User: The target is a bacterial TfoX/Sxy family protein: MSNKSEKAQFLQYVLSEVLADIDGISSRAMFGGYGIYKEGIIFAIIADEQLYFKVDQSNRSDYEQYGSHPFVYSQGKTKSTTMSYWELPADIQEDRHEIAKWVEKAYEVSKNRKKNK
The starting design is a 64-residue minibinder: PESLIDRTYEILKEEYGDDIAELFLISVANQGKKDEDGDLDFSEEEMKEIIESFLEWLKEHEQQ

Co-folded model of the target and the binder:
């Protein structure tokens, strides 16, 4: 059994430190990790004690600029699928002013995709 | 394309769209163990449990 207290500690760090100044944040266990919501819209996930934010073409270059990478689902040696959730750069996690901007953008990306069903 | 995971992914993609199907694959990957060839190594019962838990989560997610 993996370290459940370490996973819960990382979630608590994200909620109480990284996102502490942002209104409307909630979390919900997803099997294997957590979904992070702003005003009821999922914009981030926690997987393997890493925080990932939702990305599309409008904010991808921000992540690439910091050398971030998307979450990749792999099946075997030749089959992989790149997800639209990218690692939040550590420098951004530690910057209260920047984190608010990046959260709002990821929220907008998710919100716009929900409207464009 | 015959695993229960693969079939479930395609159904979710058709019924709920790419974003929900993506979250399903992330959930699977978070719980996955891999065999020596890098393939996910779940019993059929483990796959069903993962799917059922995700569908339960999905019902609550869609109520917002």
Where do they meet?

Expert: The binder's second helix lies across target strands bearing I42, I45, F71, Y73 and Y85. Its third helix meets target R28, Y37 and the loop residue F31. All structures and outcomes here are computed, so treat them as plausible but untested predictions.

User: What does I26L do in the binder's second helix?

Expert: Predicted affinity falls. I26 nestles among target I45, F71, M83 and Y85. Leucine loses M83, suggesting that isoleucine's branching fits this hydrophobic patch better.

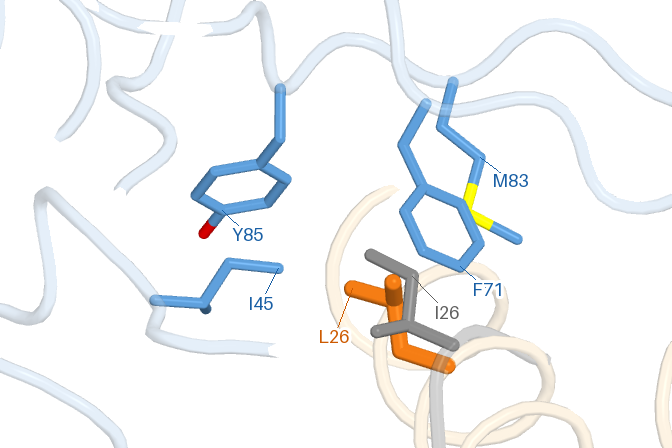
I26L beside target I45, F71, M83 and Y85, with the old side chain gray, the new one orange and the target's residues blue. Here and below, any dashes link polar atoms that lie close in one sampled model; the description keeps to bonds found in a majority of the models.

User: And I26T?

Expert: The design ranks worse. Threonine retains target I45 and F71 but misses M83 and Y85. It branches like isoleucine, but is probably too small and polar here.

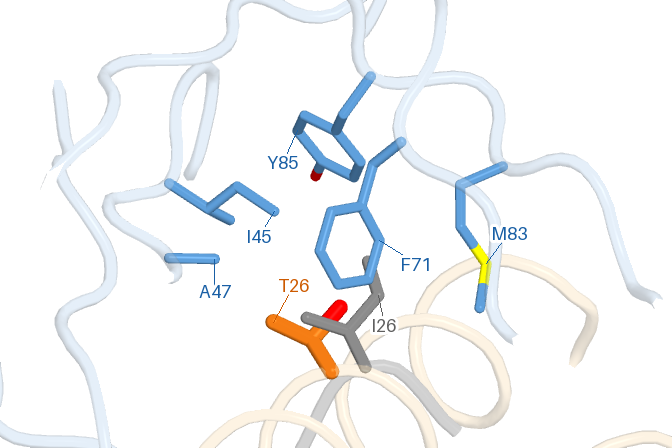
I26T with target I45, A47, F71, M83 and Y85.

User: What about D18G, in the same helix?

Expert: Predicted affinity holds about level. D18 only grazes target R113 and glycine makes no lasting contact, so this side chain seems to contribute little.

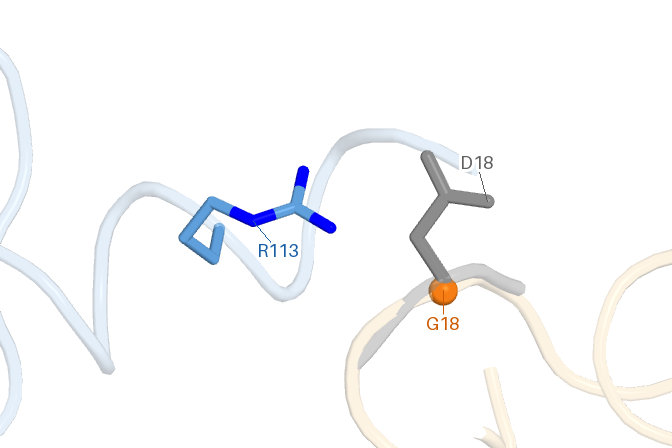
D18G near target R113.

User: How does D19Y, next door, compare?

Expert: The modelled interaction gets weaker. D19 forms salt bridges with target K54 and R113. Tyrosine rests against target I42, R113 and K114, which apparently cannot make up for the lost charge pairing.

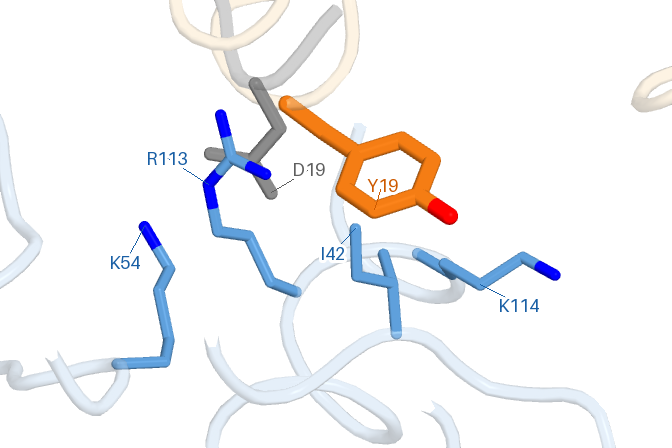
D19Y with target I42, K54, R113 and K114.

User: What happens with E22V?

Expert: Predicted affinity decreases sharply. E22 lies against target M83 and S84 and hydrogen-bonds to the side chain and backbone of S84. Valine, short and nonpolar, cannot form those bonds and merely brushes target T82. The starting design remains the best so far.

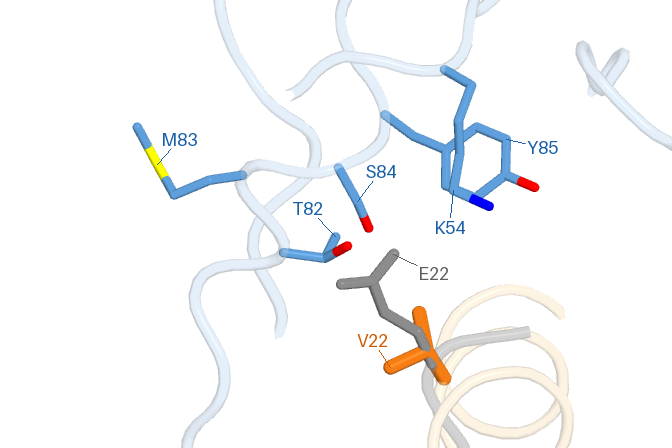
E22V with target K54, T82, M83, S84 and Y85.

User: Suppose one step combines E2M, F54W and E60G.

Expert: Predicted affinity rises, and this becomes the best design so far. In the third helix, W54 reaches target F31, which F54 does not. Binder S27 and W57 also gain contact with that ring, while I50 loses it. G60 gives up a salt bridge to target R28, and position 2 has no stable target contact either way. Better burial of F31 may explain the gain, but no single substitution can be credited.

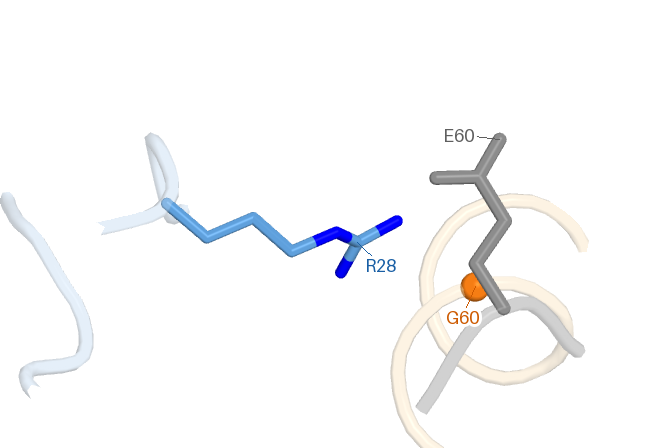
E60G beside target R28.

User: From there, what do E22D, S53T and G60Q do?

Expert: The design ranks far worse. It has no reliably predicted binding pose, so the new contacts are unknown. Beforehand, E22 bonds to target S84, S53 touches target F31, and G60 skims target R28. Aspartate may be too short to replace E22, though the other substitutions could share the blame.

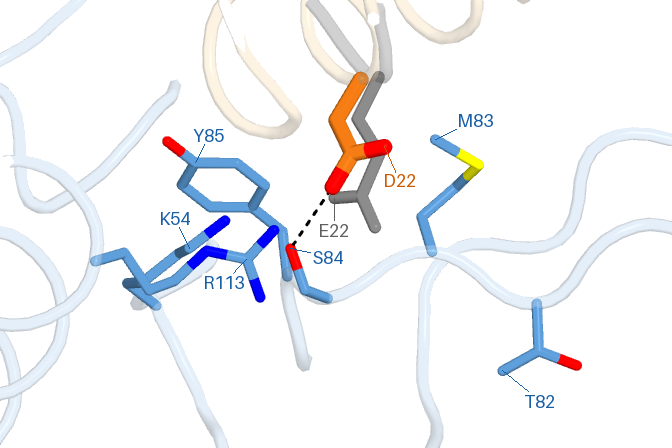
E22D with target K54, T82, M83, S84, Y85 and R113.

User: What about L23Y in the second helix?

Expert: The modelled interaction gets much weaker. Tyrosine keeps leucine's contacts with target I42 and Y85 and adds a hydrogen bond to Y85. However, binder I26 loses target Y85, and binder V28 and A29 lose target Y73. The larger ring probably disturbs how the helix sits.

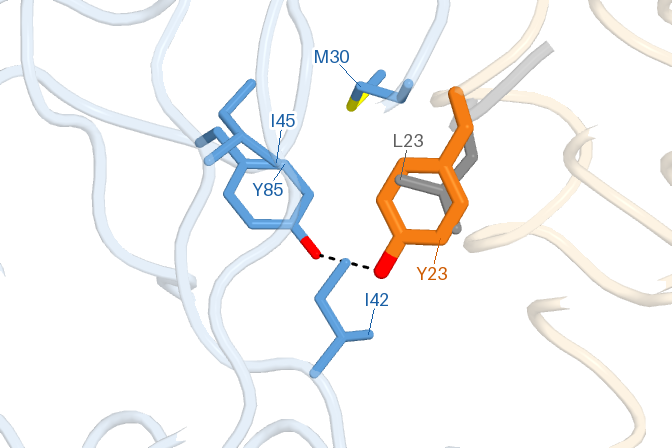
L23Y with target M30, I42, I45 and Y85.

User: How do A29M, K34R and H61L fare together?

Expert: Predicted affinity decreases. M29 touches target F71 and Y73, as alanine does. In the binder's loop, R34 loses lysine's hydrogen bond to the target S74 backbone. In the third helix, L61 still touches target Y37 but loses histidine's hydrogen bond to it, along with the contact to target I42. Any of the substitutions could contribute.

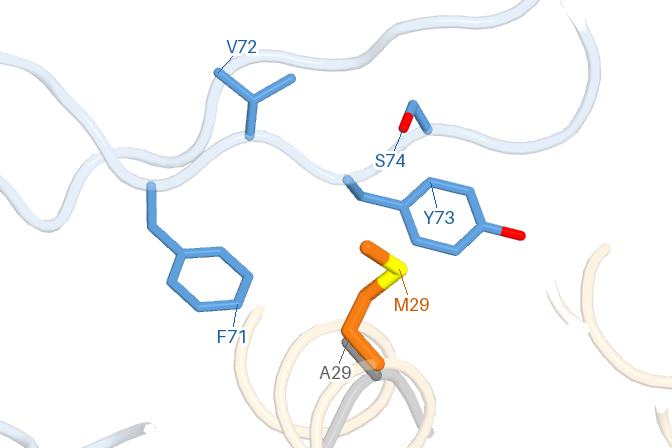
A29M with target F71, V72, Y73 and S74.

User: And D37N, in that loop?

Expert: The ranking is essentially unchanged. D37 lightly brushes target G76 and K77, and asparagine only G76, so the charge seems unimportant. The substitution is not kept.

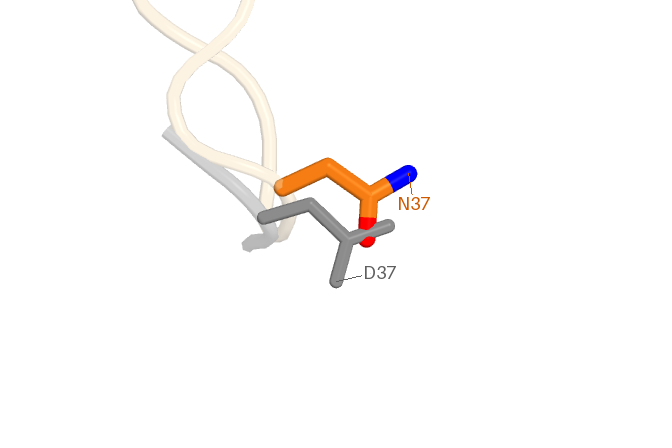
D37N, with no target residue close enough to be drawn.

User: What does I50F do in the third helix?

Expert: Predicted affinity increases greatly, and I50F joins the best design so far. By this stage I50 has no persistent target contact, whereas phenylalanine reaches target F31. Binder N30 also regains contact with target A47. The larger aromatic side chain likely helps enclose F31, alongside binder W54 and W57.

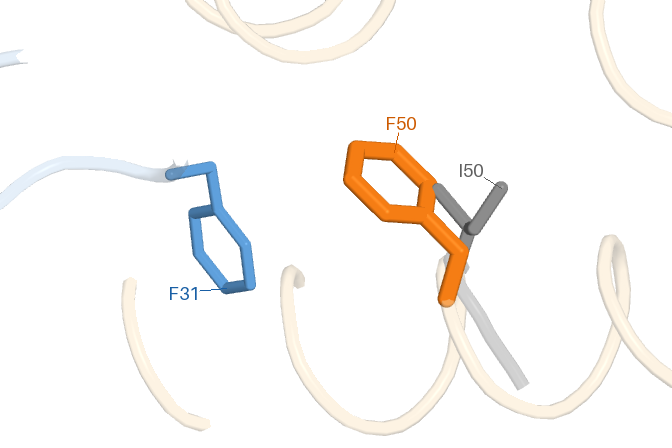
I50F beside target F31.

User: What if R7E, D39A and W54F are added?

Expert: The design ranks worse. Position 7, in the first helix, makes no lasting target contact either way. A39 loses aspartate's hydrogen bond to the target G76 backbone. F54 still touches target F31, though with a smaller ring than tryptophan. These effects cannot be separated here.

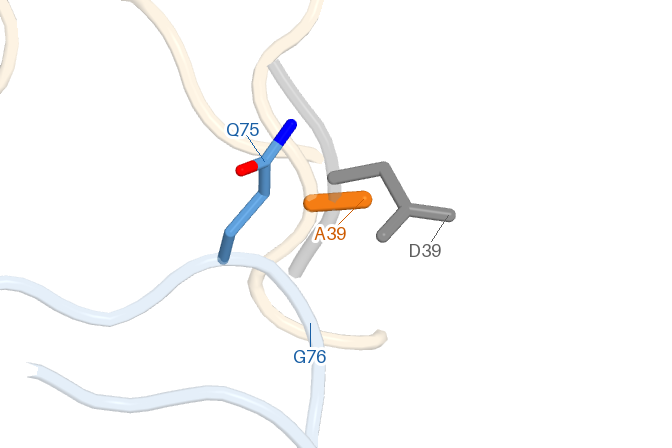
D39A near target Q75 and G76.

User: What about D18Q, S53K and H61Y?

Expert: Predicted affinity falls. Q18 still only grazes target R113, and K53 still meets target F31. Y61 stays against target Y37 and I42 but lacks histidine's hydrogen bond to Y37, and binder Q64 loses Y37 too. That makes position 61 a suspect.

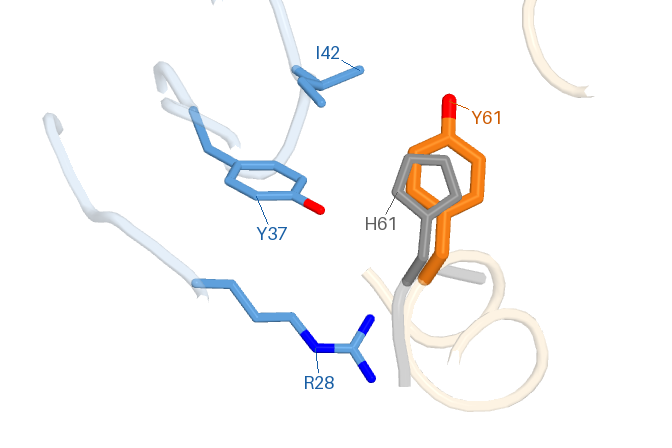
H61Y with target R28, Y37 and I42.

User: And H61Y alone?

Expert: The modelled interaction again gets weaker, so this substitution is costly by itself. Tyrosine touches target I42, but both it and binder Q64 lose target Y37. Histidine's compact, hydrogen-bonding ring seems better suited to this spot.

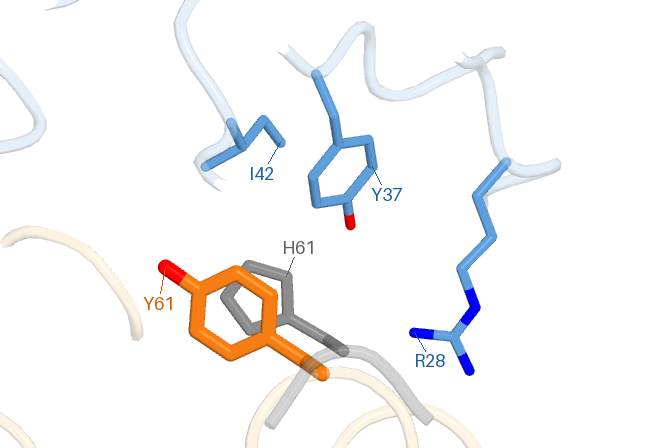
H61Y alone, with target R28, Y37 and I42.

User: How do L25F, N30L and D39A turn out?

Expert: Predicted affinity stays about the same, and they are not carried forward. F25 keeps leucine's contacts with target Y73, T81 and M83, and L30 keeps asparagine's with target G32 and A47. A39 again loses the bond to target G76, while binder D6 gains a hydrogen bond to target Q75 and binder E22 a salt bridge to target K54. The G76 bond may be dispensable, or its loss may be offset.

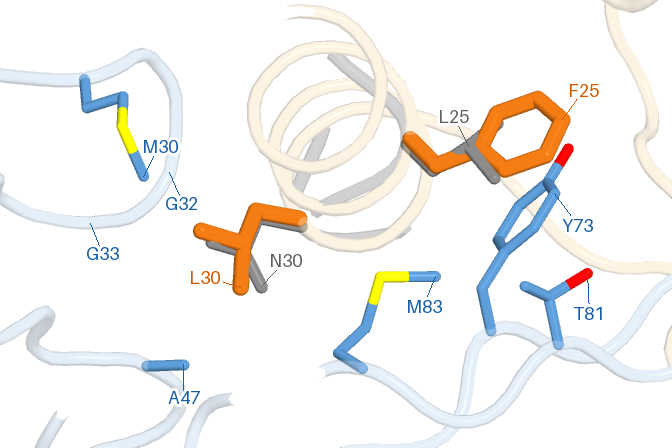
N30L and L25F with target M30, G32, G33, A47, Y73, T81 and M83.

User: What about D6E, Y9F and D37S?

Expert: The design ranks about level, so these are not kept either. In the first helix, E6 preserves the salt bridge to target K79. F9 and S37 shed only faint contacts, with target T81 and with target G76 and K77 respectively, which probably matter little.

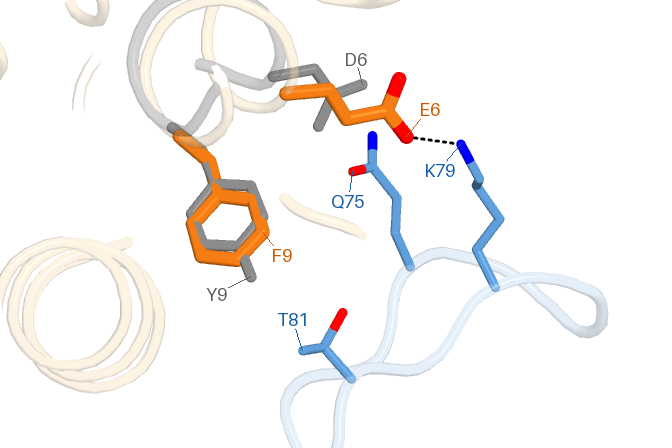
D6E and Y9F near target Q75, K79 and T81.

User: Which design is best overall?

Expert: The one carrying E2M, I50F, F54W and E60G. It ranks far better than the start, and its interface is confidently predicted.
Its sequence is: PMSLIDRTYEILKEEYGDDIAELFLISVANQGKKDEDGDLDFSEEEMKEFIESWLEWLKGHEQQ

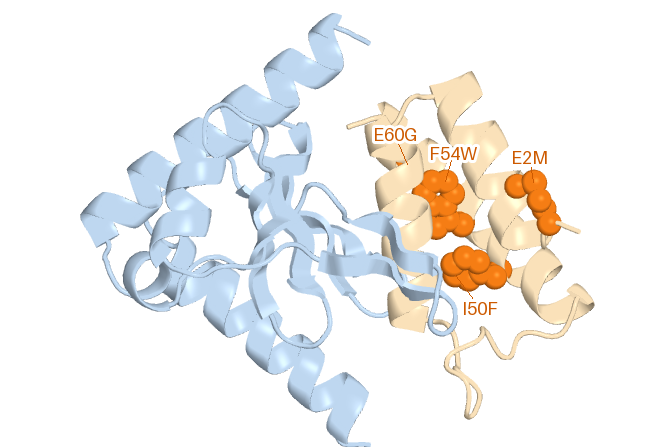
The whole final complex, with the target pale blue, the binder pale orange and side chains that differ from the start as orange spheres.

User: So what does this target want from a binder?

Expert: The predictions favor aromatic side chains around target F31, most clearly binder F50, with W54 and W57 alongside. On the target's hydrophobic strands, they favor closely fitting aliphatic residues: leucine at binder position 23 and isoleucine at 26. The preferred polar anchors are binder D19 for target K54 and R113, binder E22 for target S84, and binder H61 for target Y37.

Binder positions 18 and 37 look tolerant, as do 6, 9, 25 and 30, though those four are changed only in combinations. The predictions argue against tyrosine at 19, 23 or 61, leucine or threonine at 26, and valine at 22, with the largest predicted losses from single substitutions at 22 and 23.